# Fitting a nanobody to a DUF5615 domain-containing protein

How can one binder suit both a cluster of negative charges and a greasy patch beside it? Carboxylates need polar partners when they lose their water, while nonpolar groups favor close packing. This site on a DUF5615 domain-containing protein from a Thermoproteota archaeon presents both, along with exposed backbone.

Target sequence: MKVLTVGDLGIRGADDEEVLEAAAGLRVPLLSLDVKDFSRLHVSWLNGRMAHFGIILVSTKSLRILGPGGVAARVVEVLGWYRGQTGWVHYV

Starting nanobody: QVQLQESGGGLVQAGGSLRLSCAVSGITFGYYRVYWYRQAPGKQRELVAIITNKDRTIYADSAKGRFTISRDNTKNTVYLQMDNLKPEDTAVYYCNANYDFGHYWGQGTQVTVSS

The two are predicted to dock like this:
Amino acid sequence: MKVLTVGDLGIRGADDEEVLEAAAGLRVPLLSLDVKDFSRLHVSWLNGRMAHFGIILVSTKSLRILGPGGVAARVVEVLGWYRGQTGWVHYV
Amino acid sequence: QVQLQESGGGLVQAGGSLRLSCAVSGITFGYYRVYWYRQAPGKQRELVAIITNKDRTIYADSAKGRFTISRDNTKNTVYLQMDNLKPEDTAVYYCNANYDFGHYWGQGTQVTVSS
């Protein structure tokens, strides 16, 4: 099971919508620390009746508490929970 | 029912050009995104290009500078202009529409680039 991060795209300088479009085009969930902007994009996509393949949003608080390893473990769990589903957002 | 039909594939020599079309029917309003994918024998399907509902375009690295995606809303058709074709571009090309909370696929069109 694969997830896309901003660095994985090879599209440096891309805006957040371009990143989400690329993840949807690759048919994978998107992982980001940019909770505010991607929460807003999710609502925009809902209003436009658009489907993505999932967004995992990690707050800086969660990253601080769990550490990178703890976040990675949680991401694996979330990917298992939503496997095959579209349009979901999960906050870590 | 949303339906997509690709056309314009064929055999072309390296360095040549082709224009693929993706005709979209069953759309009741013009809010949709189209993705072009390709799949070569024995390989995974890969993204080639995206045109958004705001006509912004995004290209995979393999397509950048050689391929151009565009849309004619009066015909509900999306095009993939492919220039300077290489044998590695040989694949079945598929279009996909992101519309009304769904993703809809065409049947694919074969592109074969000979050296």
């Amino acid at each position: 099971m694969k997830v896309l991060t901003v660095g994985d795209l090879g599209i440096r300088g891309a805006d957040d919508e371009e990143v989400l479009e690329a993840a949807a085009g690759l048919r994978v969930p998107l992982l980001s620390l940019d909770v505010k902007d991607f929460s807003r994009l999710h609502v925009s996509w809902l209003n436009g009746r658009m489907a993505h393949f999932g967004i995992i949003l990690v707050s800086t608080k969660s990253l601080r508490i769990l550490g990178p390893g703890g976040v990675a473990a949680r991401v694996v769990e979330v990917l298992g929970w939503y496997r095959g589903q579209t349009g979901w957002v999960h906050y870590v | 029912q949303v339906q997509l039909q690709e056309s314009g594939g064929g055999l072309v020599q390296a360095g040549g050009s082709l224009r693929l079309s993706c005709a979209v029917s069953g759309i009741t309003f013009g809010y949709y995104r189209v993705y072009w994918y390709r799949q070569a024998p024995g390989k995974q399907r890969e993204l080639v290009a995206i045109i958004t509902n705001k006509d912004r375009t995004i290209y995979a690295d393999s397509a950048k500078g050689r391929f151009t995606i565009s849309r004619d809303n009066t015909k509900n058709t999306v095009y993939l202009q492919m220039d300077n074709l290489k044998p590695e571009d040989t694949a079945v090309y598929y279009c996909n529409a992101n519309y009304d909370f769904g993703h809809y696929w065409g049947q694919g069109t074969q592109v074969t680039v000979s050296s």

Nothing here is measured; every structure and outcome is a prediction. Numbering is sequential along each chain, with no antibody scheme.

At the start, the binder's Arg33, Lys54 and Arg56 form salt bridges with the target's acidic cluster of Asp15, Glu17, Glu18 and Glu21. The binder's CDR3 loop lies along the target loop from Arg49 to Phe53. Each round makes one or more swaps in the running best binder.

## Round 1

Do p.Ile50Leu, p.Arg56His and p.Asp100Glu make this nanobody a weaker binder?

Yes, it is predicted to be weaker. In the starting binder, Ile50 rests on target Glu21, Arg56 pairs with target Asp15 and Glu18, and Asp100 holds target Arg49 by both charge and backbone. The variant cannot be placed reliably. Histidine is shorter than arginine and mostly neutral, so lost salt bridges are a plausible cause, though no swap is isolated.

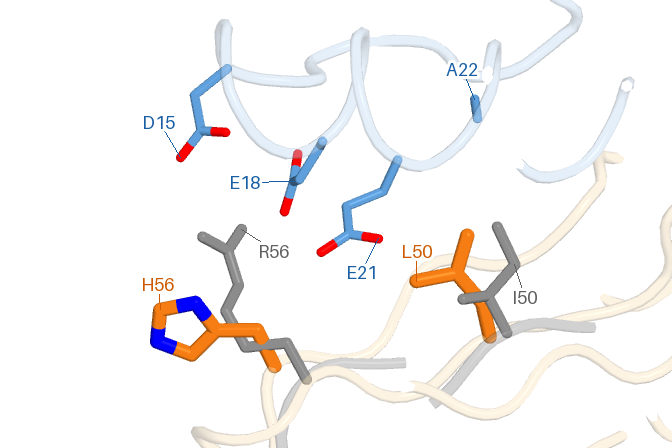
Binder swaps p.Arg56His and p.Ile50Leu, with old side chains gray, new ones orange, and target Asp15, Glu18, Glu21 and Ala22 blue. In every panel, a dashed line is a polar contact in that particular model; the discussion ignores those that don't recur across predictions.

## Round 2

Do p.Arg33Lys, p.Val34Met and p.Lys54Asp improve complementarity at the interface?

No, predicted binding worsens greatly. Binder Arg33 forms salt bridges with target Glu17 and Glu21, and binder Lys54 with Glu17, while Val34 makes no steady contact. The new contacts are uncertain. Aspartate at 54 would bring like charges together, which may contribute to the loss.

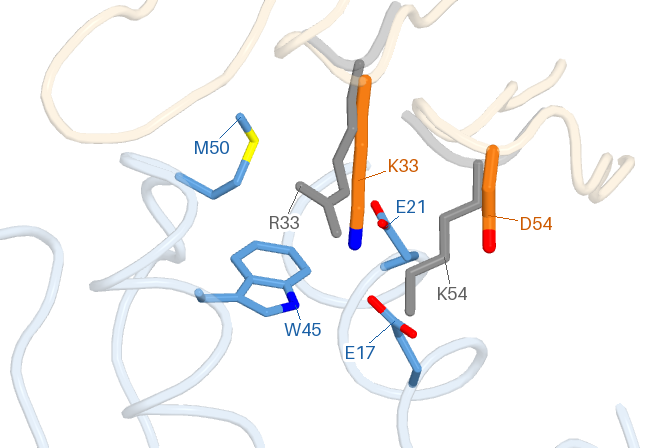
Swaps p.Arg33Lys and p.Lys54Asp, overlaid on the earlier pose, with target Glu17, Glu21, Trp45 and Met50.

## Round 3

Could p.Arg33Tyr alone tighten the binder's hold on the target?

No, it is expected to reduce binding, so the starting design remains the running best. Besides pairing with acids, this CDR1 arginine lies against target Glu21, Trp45 and Met50. Tyrosine yields no dependable pose; it gives up the charge, and its rigid ring may fit this space poorly.

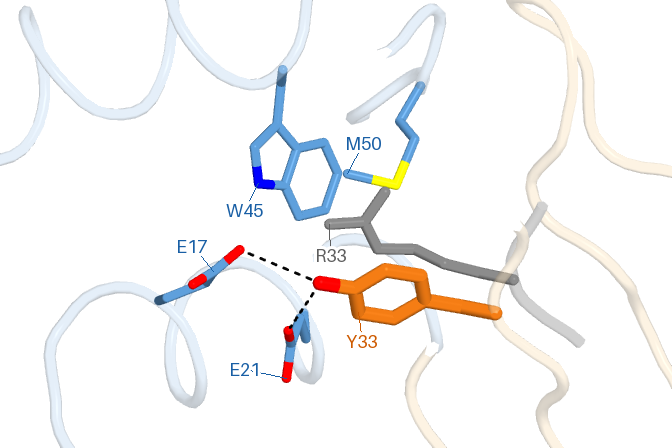
Swap p.Arg33Tyr beside target Glu17, Glu21, Trp45 and Met50.

## Round 4

Does the p.His103Phe variant retain less affinity than the running best?

No, it is predicted to hold more, and it becomes the running best. In CDR3, His103 hydrogen-bonds to the backbone of target Ala51 and leans on target Phe53. Phenylalanine drops that bond but packs against both residues. A nonpolar ring apparently gains more from burial here than histidine gains from its hydrogen bond.

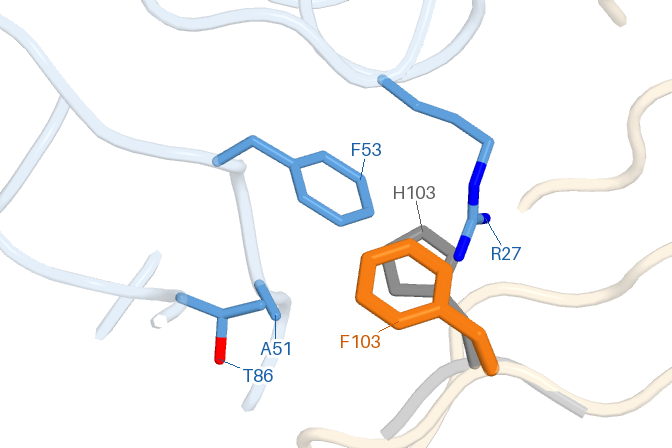
Swap p.His103Phe beside target Arg27, Ala51, Phe53 and Thr86.

## Round 5

How would p.Thr52Trp change the interaction with the target?

It would greatly strengthen the modelled interaction, and the swap is kept. In CDR2, Thr52 touches only target Glu21. Tryptophan spreads across Glu17, Glu18 and Glu21 and hydrogen-bonds to Glu17. Glutamate has a hydrocarbon stem beneath its charged tip, so a broad ring with an NH donor can plausibly serve both parts.

The neighbors adjust. Binder Arg33 and Lys54 lose their salt bridges to target Glu17 as Arg56 gains one. Arg33 also leaves target Trp45, and binder Ile58 gains packing against target Glu21 and Ala22.

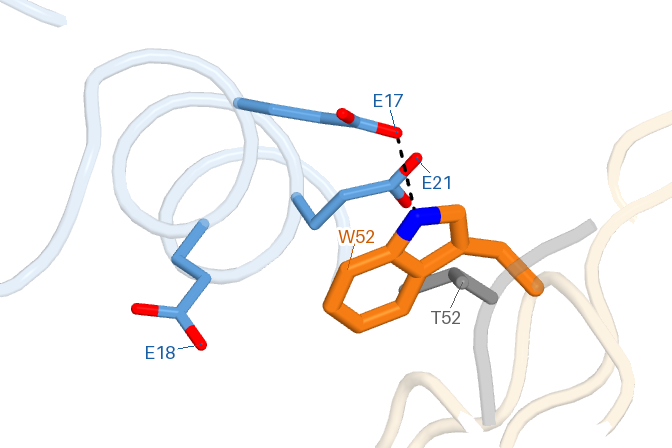
Swap p.Thr52Trp beside target Glu17, Glu18 and Glu21.

## Round 6

Do p.Tyr31Trp, p.Arg33Ser and p.Asn53Pro make a weaker binder?

No, a stronger one is predicted, and all three carry forward. Binder Tyr31 only grazes target Gly48, whereas tryptophan covers Gly48 and Met50. Binder Asn53 has no steady partner, but proline reaches Met50 too. Ser33 trades arginine's packing and salt bridge for a hydrogen bond to target Glu21.

Nearby, binder Tyr35 gains a hydrogen bond to Glu21 and contact with target Ala24, while binder Tyr37 and Ile58 lose their packing on target Arg27 and Glu21, respectively. Small serine may let the two rings gather around Met50, but the credit belongs to the set.

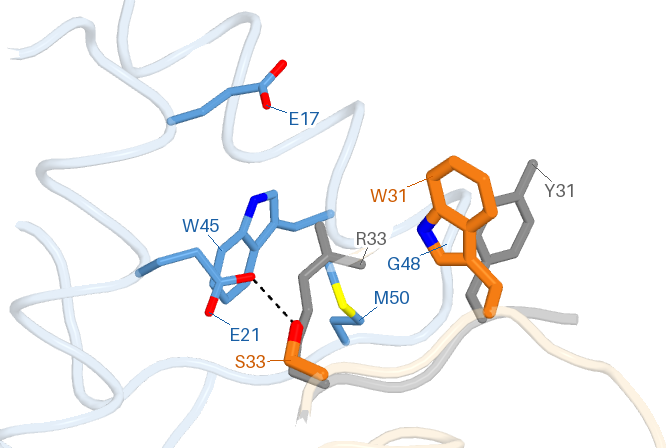
Swaps p.Arg33Ser and p.Tyr31Trp with target Glu17, Glu21, Trp45, Gly48 and Met50.

## Round 7

Do p.Pro53Asn, p.Arg56Tyr and p.Asn98Val improve the fit to the target?

No, computed binding worsens sharply. In the running best, Pro53 and Asn98 both touch target Met50, Asn98 bonds to the backbone of target Ala51, and Arg56 pairs with target Asp15, Glu17 and Glu18. The variant's placement is unclear. Tyrosine cannot form salt bridges and valine's side chain cannot hydrogen-bond, so several losses may add up.

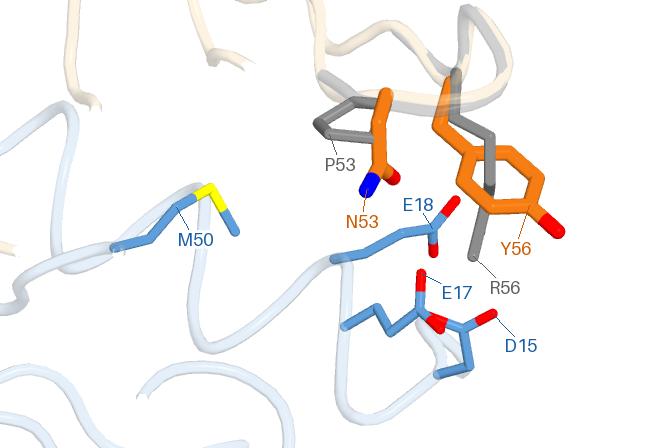
Swaps p.Arg56Tyr and p.Pro53Asn, overlaid on the earlier pose, with target Asp15, Glu17, Glu18 and Met50.

## Round 8

Could p.Trp52Leu boost binding?

No, it is expected to reduce binding severely. Leucine keeps contact with target Glu21 but loses tryptophan's packing on Glu18 and its hydrogen bond to Glu17. Binder Arg56 settles against Glu18, and binder Tyr35 leaves target Ala24. Greasiness alone seems insufficient here: tryptophan's breadth and donor group probably matter.

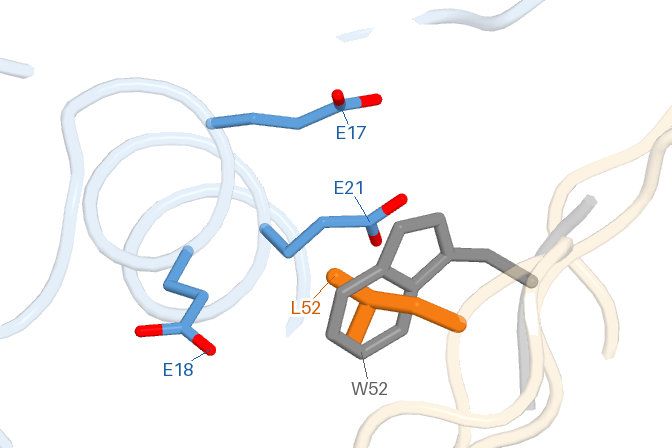
Swap p.Trp52Leu beside target Glu17, Glu18 and Glu21.

## Round 9

Does the p.Phe103Ile variant retain less affinity than the running best?

Yes, its predicted affinity is far lower. Binder Phe103 lies against target Ala51 and Phe53, and with isoleucine no trustworthy pose emerges. Both side chains are nonpolar, which suggests that a flat ring suits this surface better than a branched chain.

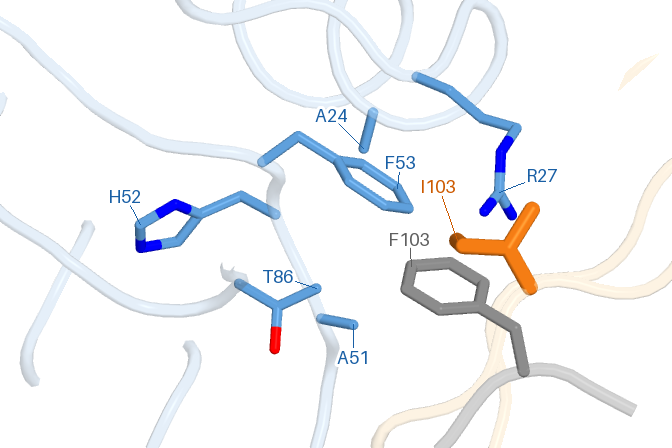
Swap p.Phe103Ile among target residues including Ala51, His52 and Phe53.

## Round 10

How would p.Ile50Glu change the interaction?

It would greatly weaken predicted binding. Either side chain at this CDR2 position only brushes target Glu21, Ala22 and Gly25. Yet binder Ser33 and Tyr35 both lose their hydrogen bonds to Glu21, and Tyr35 leaves target Ala24. New packing by binder Tyr37 on target Arg27, and by binder Trp52 on target Ala24 and Trp45, does not compensate. A negative charge beside Glu21 probably disturbs its polar network.

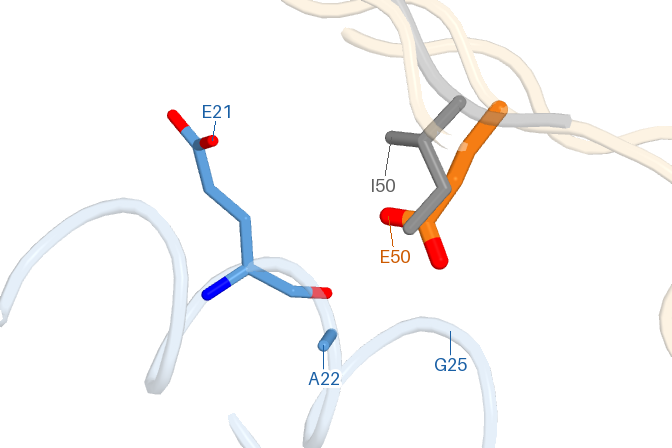
Swap p.Ile50Glu beside target Glu21, Ala22 and Gly25.

## Round 11

Does p.Asn98Gly make this a weaker binder?

Yes, it is modelled as much weaker. Binder Asn98 packs against target Met50 and hydrogen-bonds to the Ala51 backbone. The variant has no reliable placement. Glycine removes the side chain and adds flexibility, so it may both cost contacts and loosen CDR3.

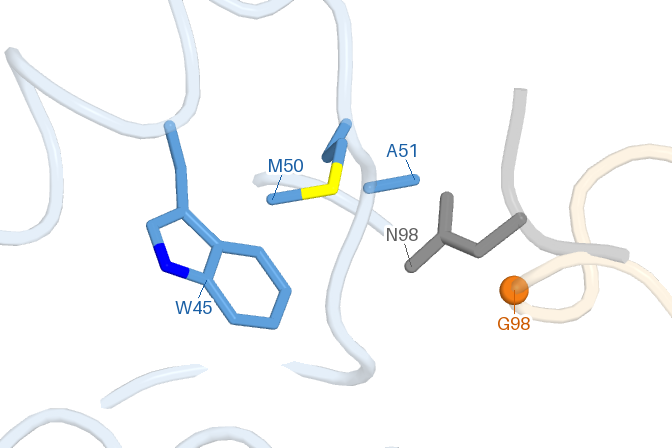
Swap p.Asn98Gly, overlaid on the earlier pose, with target Trp45, Met50 and Ala51.

## Round 12

Do p.Trp31Tyr, p.Ser33His and p.Trp52Thr improve complementarity?

No, predicted binding worsens. Tyr31 still covers target Gly48 and Met50. His33 packs against target Glu21, Trp45 and Met50 but lacks serine's hydrogen bond, and Thr52 keeps only Glu21. Binder Tyr35 loses its Glu21 bond and its contact with target Ala24, while binder Tyr37 meets target Arg27. Rounds 5 and 8 make the loss of Trp52 a likely contributor.

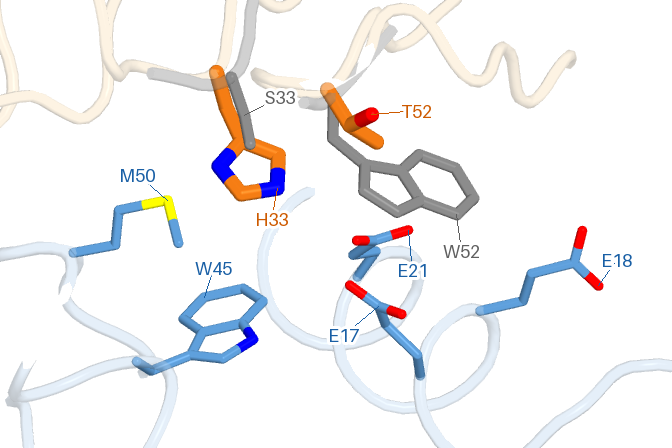
Swaps p.Ser33His and p.Trp52Thr with target Glu17, Glu18, Glu21, Trp45 and Met50.

## Round 13

Could p.Tyr32Asn, p.Ile58Ser and p.Phe103Gln strengthen the binder's grip?

No, a large drop in binding is expected. In the running best, Tyr32 skims target Met50, Ile58 rests on target Glu18, and Phe103 meets target Ala51 and Phe53. The new contacts cannot be assigned with confidence. All three replacements are smaller and more polar, so lost packing is a reasonable guess.

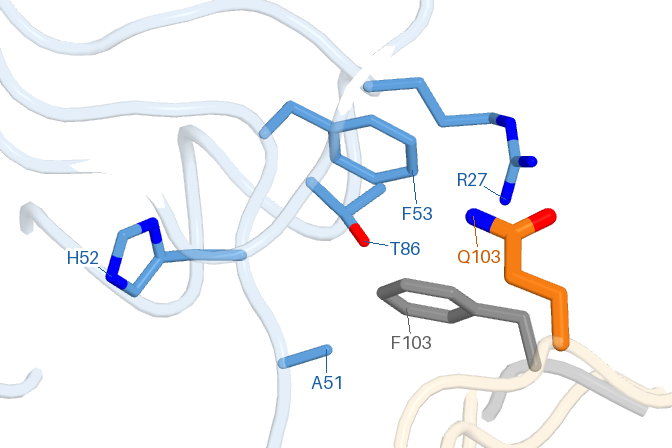
Swap p.Phe103Gln, overlaid on the earlier pose, with target residues including Ala51, His52 and Phe53.

## Round 14

Does the variant with p.Asn96Lys, p.Phe101Gln and p.Phe103Trp retain less affinity than the running best?

Yes, it is predicted to retain far less. Binder Asn96 lies at the edge of target Arg27, Phe101 rests on target Leu46 and Arg49, and Phe103 on target Ala51 and Phe53. The variant's pose is uncertain. Lysine might repel Arg27, glutamine might pack poorly, or tryptophan might be too large; this round cannot separate them.

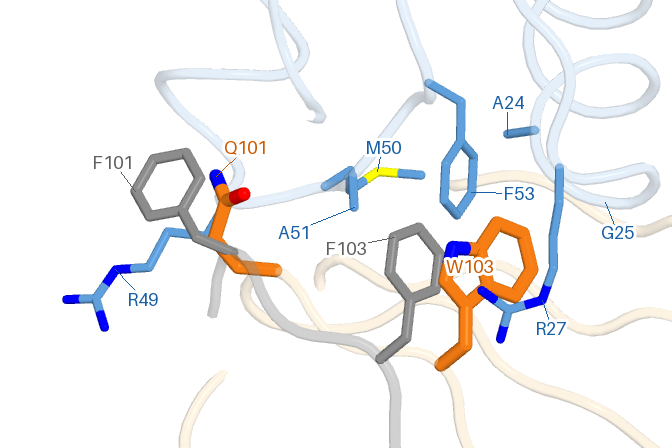
Swaps p.Phe103Trp and p.Phe101Gln among target residues including Arg27, Arg49, Ala51 and Phe53.

## Round 15

How would p.Ile50Thr change the interaction?

It would weaken computed binding greatly. Threonine packs against target Glu21, which isoleucine only grazes, and binder Arg56 gains packing on target Glu18. However, binder Trp52 loses its hydrogen bond to target Glu17. Isoleucine may help position its neighbors, though these contacts do not fully explain so large a loss.

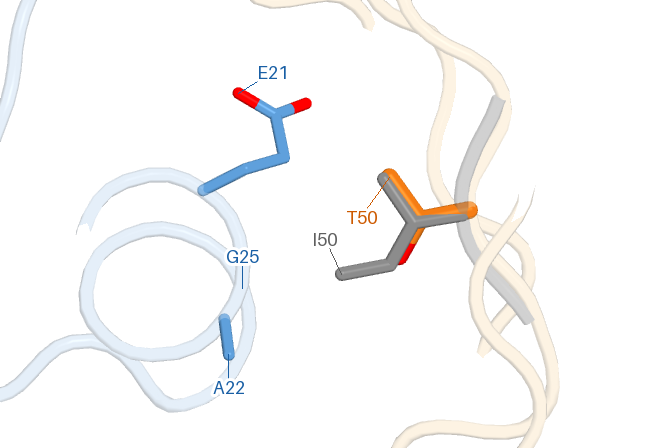
Swap p.Ile50Thr beside target Glu21, Ala22 and Gly25.

## Round 16

Does p.Phe101Glu make the nanobody a weaker binder?

Yes, a much weaker one is predicted. Binder Phe101 packs against target Leu46 and Arg49 and shares a backbone hydrogen bond with Arg49. Glutamate could in principle pair with that arginine, but no convincing pose appears. Binder Asp100 already supplies the charge, so position 101 probably serves better as nonpolar surface.

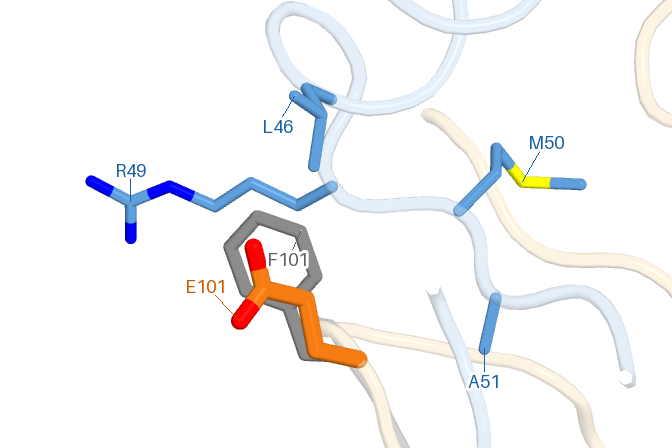
Swap p.Phe101Glu beside target Leu46, Arg49, Met50 and Ala51.

## What does this target want from a binder?

The overall best is the design from round 6, predicted to bind far better than the start. It carries p.Tyr31Trp, p.Arg33Ser, p.Thr52Trp, p.Asn53Pro and p.His103Phe.

Final nanobody: QVQLQESGGGLVQAGGSLRLSCAVSGITFGWYSVYWYRQAPGKQRELVAIIWPKDRTIYADSAKGRFTISRDNTKNTVYLQMDNLKPEDTAVYYCNANYDFGFYWGQGTQVTVSS

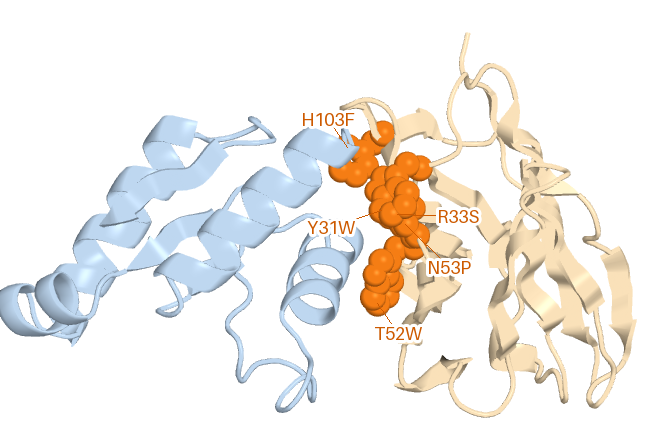
The whole final complex, with the target pale blue, the binder pale orange, and side chains that differ from the start as orange spheres.

At the target's acidic cluster, the predictions favor a mix of packing, hydrogen bonds and charge. Binder Trp52, the largest single gain, offers a broad ring and a donor. Arg56 supplies positive charge, Ser33 and Tyr35 offer hydroxyls to target Glu21, and Ile50 matters despite its light contact.

Along the target loop, they favor phenylalanine at binder positions 101 and 103, Asn98 to meet exposed backbone, and Asp100 opposite target Arg49. Binder Trp31 and Pro53 cover target Met50, although their benefit is seen only together with Ser33. Likewise, Arg56 and Asp100 are never swapped alone.

The predictions argue against acids at binder positions 50 and 101, threonine at 50, smaller side chains at 52, glycine at 98, and a branched chain in place of the ring at 103.